Researcher: What is the target, and where does the binder sit?

Modeller: It is a cytosolic protein from bacteria, and the stretch modelled may be just one domain of it. The binder is a 73-residue minibinder. Here are the two starting sequences.

Target: MDRPLKRLDRIEGHVRGVKRMLTGQEDCESILVQASAIRAALNQVIIKLLEGHMETCVADCLKAGDTDEALRRLNSAMGLVLKSE
Starting binder: SKRERLIEQIRRNLNALTDKNLERLEEAAYLAAKYDPPPPDDSISPLDDIIASLASIARMEAIFNAIVDASDQ

The site is mostly helical. The binder's helix 1 runs along target residues L71, N75, M78 and L82, while its helix 2 covers A40, Q44, I47, E51 and M54. Greasy side chains dominate, with polar and charged ones between them. Nothing here is measured at the bench: the structures are computed, and each effect is judged by how a structure prediction model scores the interface.

Researcher: Start with helix 2 of the binder. Does the replacement S53M weaken or strengthen its grip on the target?

Modeller: It weakens it, by a large predicted margin, so the starting design stays the reference. S53 rests on the target's I47. M53 touches I47 and also N43 and Q44, while the binder's N21 loses its hydrogen bond to N43. More contact does not mean a better score here; perhaps the longer side chain is too bulky for this spot.

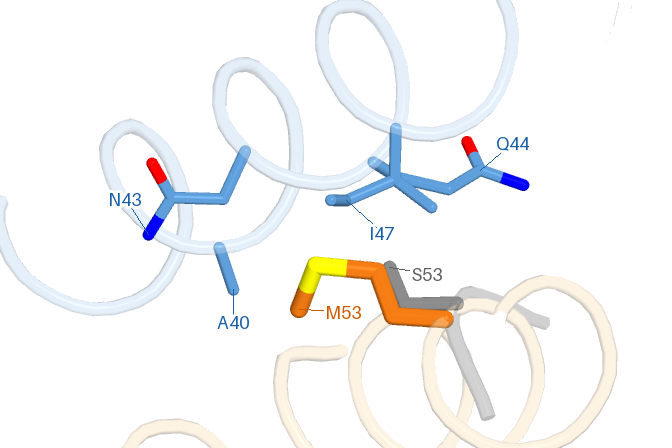
Close-up of S53M, with the old side chain in gray, the new one in orange and target residues A40, N43, Q44 and I47 in blue. Here and below, any dashes link polar atoms that lie close in one sampled model; the text goes by what most predictions agree on, which may be fewer bonds.

Researcher: One helical turn further on, tag the S56R variant: better, worse or tie?

Modeller: Worse, as predicted, and the reference is unchanged. S56 hydrogen-bonds to the target's E51. R56 forms salt bridges with the target's E51 and D2, but it also lies close to K48, another positive charge. That repulsion may offset the new attractions.

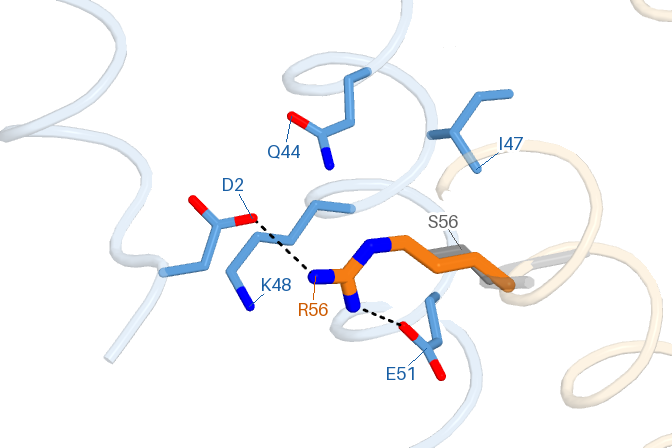
Close-up of S56R, showing target residues D2, Q44, I47, K48 and E51.

Researcher: Now helix 1. True or false: I7R costs the binder some of its binding?

Modeller: False; predicted binding is retained, and the reference stays. I7 packs against the target's L71, whereas R7 only grazes it. The likely reading is that this contact contributes little, since a charged side chain can replace a greasy one here without a clear penalty.

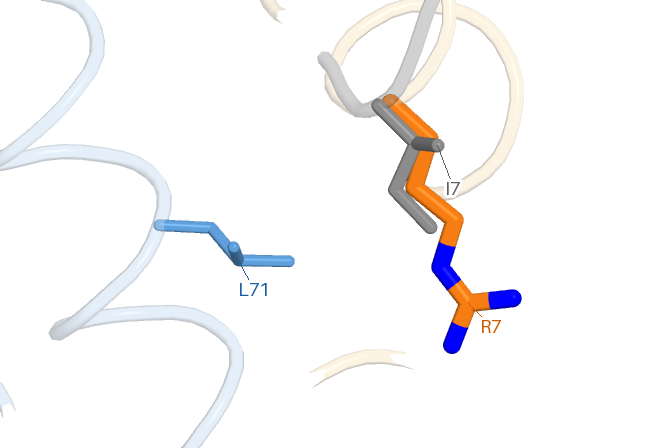
Close-up of I7R, showing target residue L71.

Researcher: I'm tempted to drop I63V, on helix 2, from the panel. Would that mean missing a better binder?

Modeller: No, it is predicted to bind about the same, so the reference holds. I63 sits on the target's M54, and so does V63. Valine is slightly smaller but just as greasy, which probably explains the small effect.

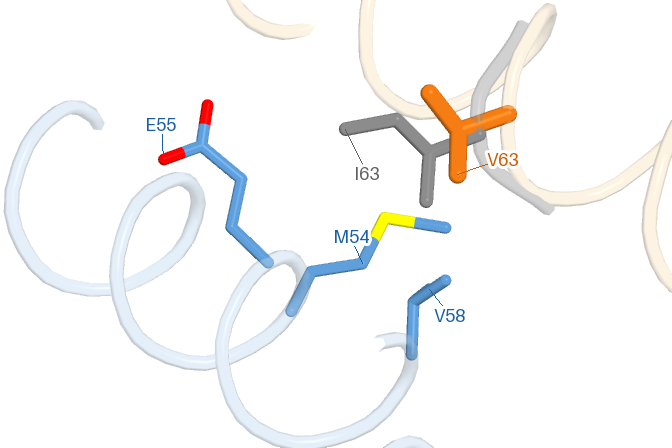
Close-up of I63V, showing target residues M54, E55 and V58.

Researcher: At the same position, does I63L weaken or strengthen the grip?

Modeller: Neither; the computed grip is essentially unchanged, and the reference stays. L63 keeps M54 and adds the target's E55 and V58. The added contacts bring no clear gain. Together with valine, this suggests that the position accepts greasy side chains of slightly different shape.

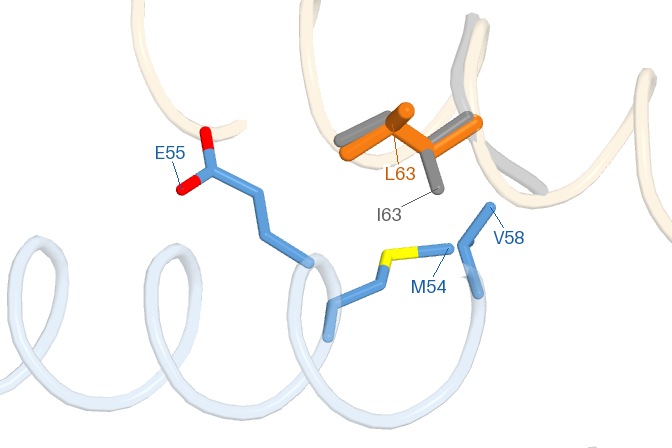
Close-up of I63L, showing target residues M54, E55 and V58.

Researcher: Near the start of helix 2, how would you tag A52S?

Modeller: Tie, by the model's reckoning, with the reference unchanged. A52 packs against the target's Q44, and S52 hydrogen-bonds to it instead. Both side chains are small, and a polar one plausibly suits a polar neighbour as well as alanine does.

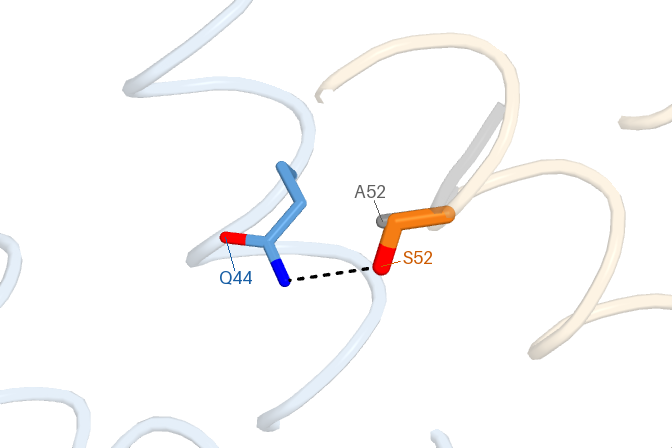
Close-up of A52S, showing target residue Q44.

Researcher: In the loop between the helices, true or false: P40N costs some binding?

Modeller: False; binding is predicted to hold, and the reference stays. Neither P40 nor N40 has a steady contact with the target in this comparison, so a small effect is unsurprising.

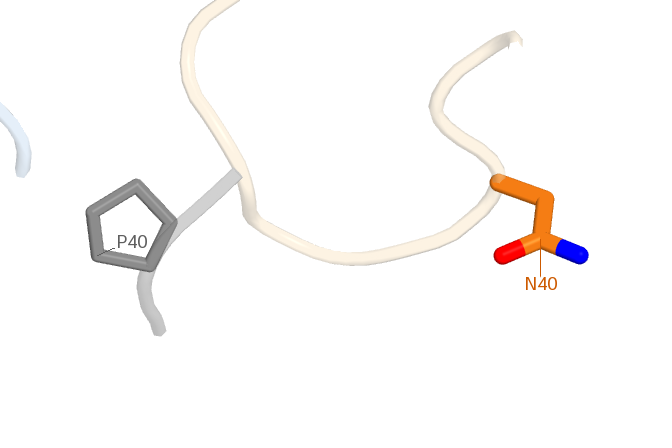
Close-up of P40N, with the old binder laid onto the new pose and no target residue close enough to be drawn.

Researcher: Back on helix 2, would dropping D49S mean missing a better binder?

Modeller: Yes, keep it; it is predicted to bind better, and it becomes the reference. D49 forms a salt bridge with the target's R7 and packs on A40 and A41. S49 gives up the salt bridge and keeps only A40. Elsewhere, the backbone of the binder's I44 gains a hydrogen bond to H14, while N13 loses one to N75. A small, uncharged side chain may suit the alanine surface better, though the contacts alone don't settle why losing a salt bridge helps.

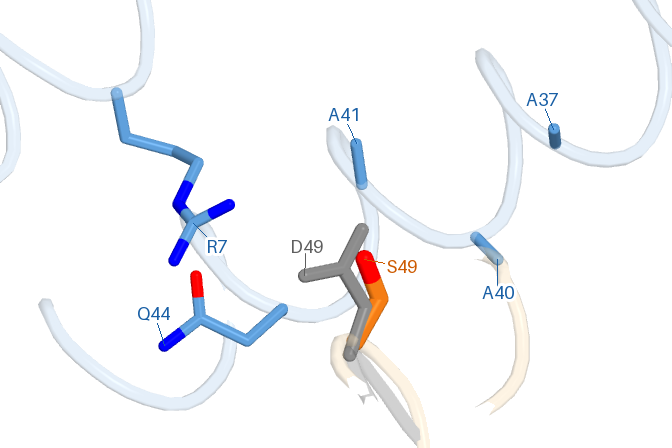
Close-up of D49S, showing target residues R7, A37, A40, A41 and Q44.

Researcher: With S49 in place, does I10F on helix 1 weaken or strengthen the grip?

Modeller: Neither; it is predicted to be about level with the reference, which stays. I10 packs on the target's L71, L74 and N75. F10 leaves L71 but reaches M54 and M78, and its backbone hydrogen-bonds to N75. One set of mostly greasy contacts replaces another, which may be why the balance barely moves.

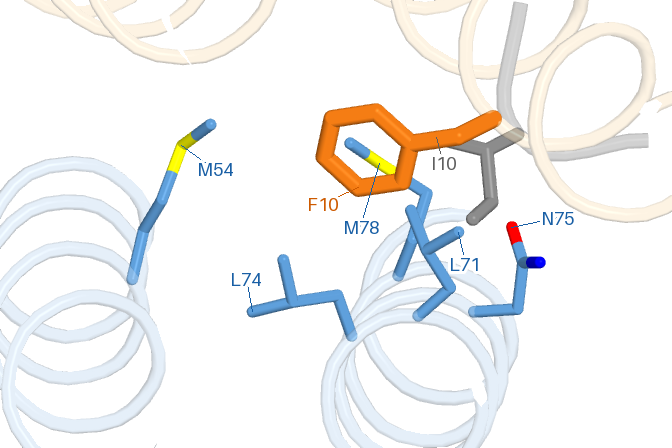
Close-up of I10F, showing target residues M54, L71, L74, N75 and M78.

Researcher: Two turns along helix 1, what tag does L17F get?

Modeller: Tie, on the prediction, and the reference is kept. L17 touches the target's L82; F17 spreads over L50, M78, V81 and L82. The larger ring finds more greasy surface, yet the contacts don't show why that earns nothing extra.

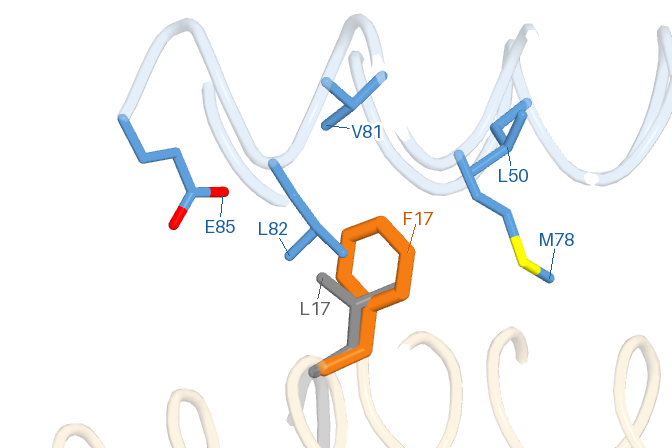
Close-up of L17F, showing target residues L50, M78, V81, L82 and E85.

Researcher: True or false: F64M, on helix 2, costs the binder some binding?

Modeller: False; the model expects binding to be retained, with the reference unchanged. F64 packs on the target's M54 and L71, and M64 keeps only L71. An aromatic ring does not seem essential here, perhaps because methionine is also large and greasy.

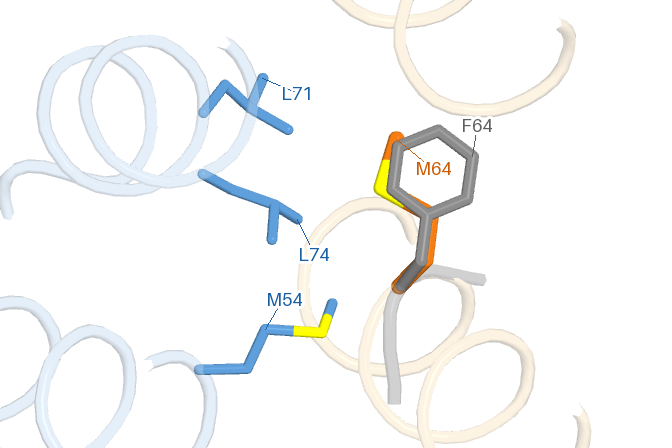
Close-up of F64M, showing target residues M54, L71 and L74.

Researcher: Should R24M, towards the end of helix 1, be dropped, or is it a better binder?

Modeller: Drop it; it is predicted to bind about the same, and the reference stays. R24 makes a salt bridge with the target's E85. M24 loses that and packs on A40 and N43 instead. Greasy contact may be making up for the lost charge pair.

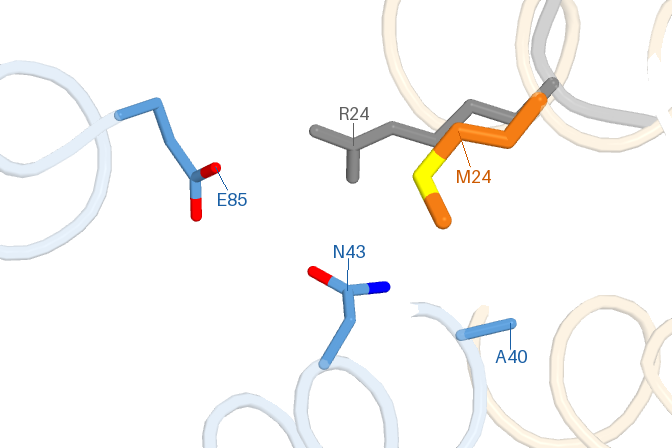
Close-up of R24M, showing target residues A40, N43 and E85.

Researcher: On helix 2, does M60L weaken or strengthen the grip?

Modeller: Neither, according to the prediction; the reference is retained. M60 and L60 both pack on the target's L50, E51 and M54. The two side chains are similar in size and greasiness, which fits the small effect. The binder's R3 also loses its salt bridge with D68, without a clear cost overall.

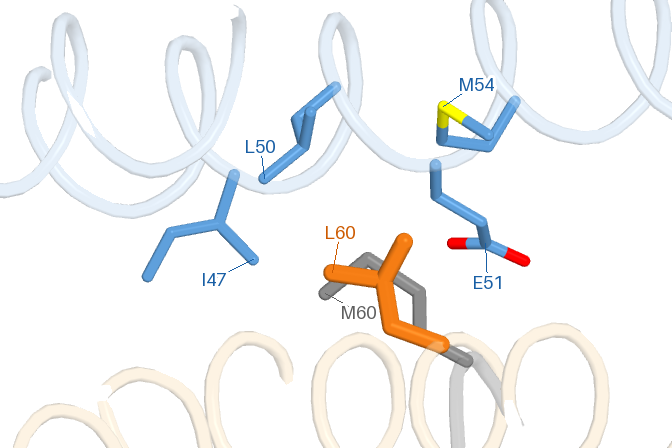
Close-up of M60L, showing target residues I47, L50, E51 and M54.

Researcher: In the middle of helix 1, how do you tag L14E?

Modeller: Worse, by prediction, so the reference stands. L14 packs on the target's M78. E14 still touches it, but now sets a negative charge against a greasy side chain, a likely mismatch. Contacts from the binder's I7, I50 and I63 also disappear.

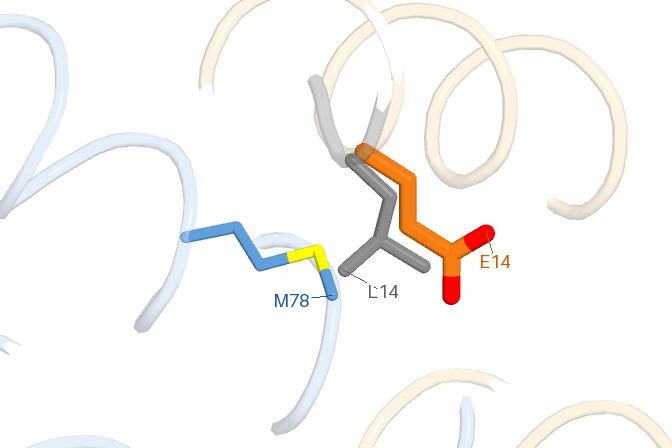
Close-up of L14E, showing target residue M78.

Researcher: Near the end of helix 2, true or false: I67Y costs some binding?

Modeller: False; it is predicted to gain binding, and it becomes the new reference, alongside S49. I67 packs on the target's V58 and L71. Y67 keeps V58, leaves L71 and takes up C61 and L62. The larger aromatic side chain probably covers this greasy patch better. Around it, N13 regains its hydrogen bond to N75, while R3 loses its salt bridge with D68.

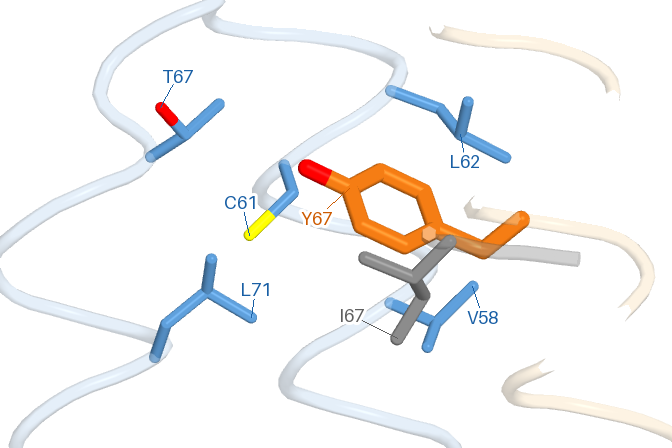
Close-up of I67Y, showing target residues V58, C61, L62, T67 and L71.

Researcher: On helix 1, would dropping Q9L mean missing a better binder?

Modeller: No, drop it; predicted binding declines sharply, and the reference stays. Q9 packs on the target's N75. For L9 the model settles on no trustworthy placement, so its contacts can't be read and don't explain the drop. One possibility is that a greasy side chain suits this polar neighbour poorly.

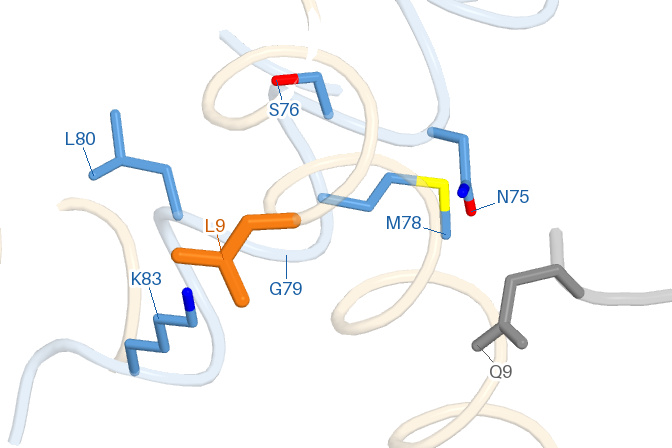
Close-up of Q9L, with the variant laid onto the earlier design's pose and target residues N75, S76, M78, G79, L80 and K83 shown.

Researcher: Which design comes out on top?

Modeller: The one carrying both D49S and I67Y, which is predicted to bind better than the start. Whether it binds in reality is unknown.

Best design: SKRERLIEQIRRNLNALTDKNLERLEEAAYLAAKYDPPPPDDSISPLDSIIASLASIARMEAIFNAYVDASDQ

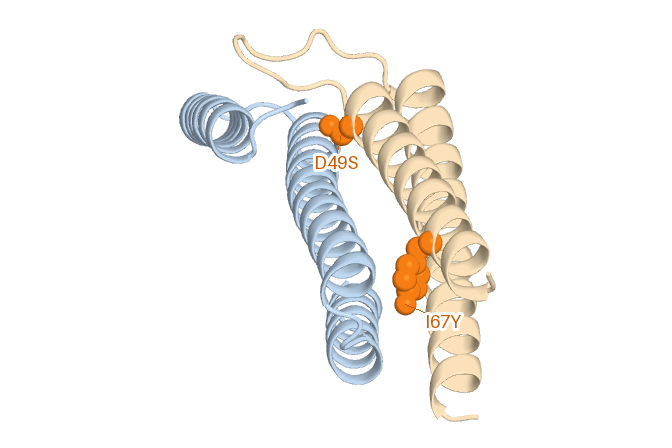
The whole final complex, with the target in pale blue, the binder in pale orange and the side chains that differ from the start as orange spheres.

Researcher: So what does this target want from a binder?

Modeller: The predictions favor two helices with greasy side chains where the target is greasy. On helix 1, L14 should stay uncharged and greasy against M78, while positions 10 and 17 accept either their original aliphatic side chain or phenylalanine. On helix 2, positions 60, 63 and 64 tolerate the greasy swaps tried against the M54 region, and position 67 favors tyrosine over isoleucine beside V58, C61 and L62.

Small side chains suit the stretch facing A40, Q44 and I47: serine at 49 and 53, and alanine or serine at 52. Keep serine at 56, where it can bond to E51 without bringing a positive charge near K48, and keep glutamine at 9, beside N75.

Avoid methionine at 53, arginine at 56, glutamate at 14 and leucine at 9. Don't count contacts or salt bridges as gains in themselves: S53M and S56R add contacts and score worse, while D49S gives up a salt bridge and scores better. Positions 7, 24 and 40 look forgiving, but only for the single replacement tried at each.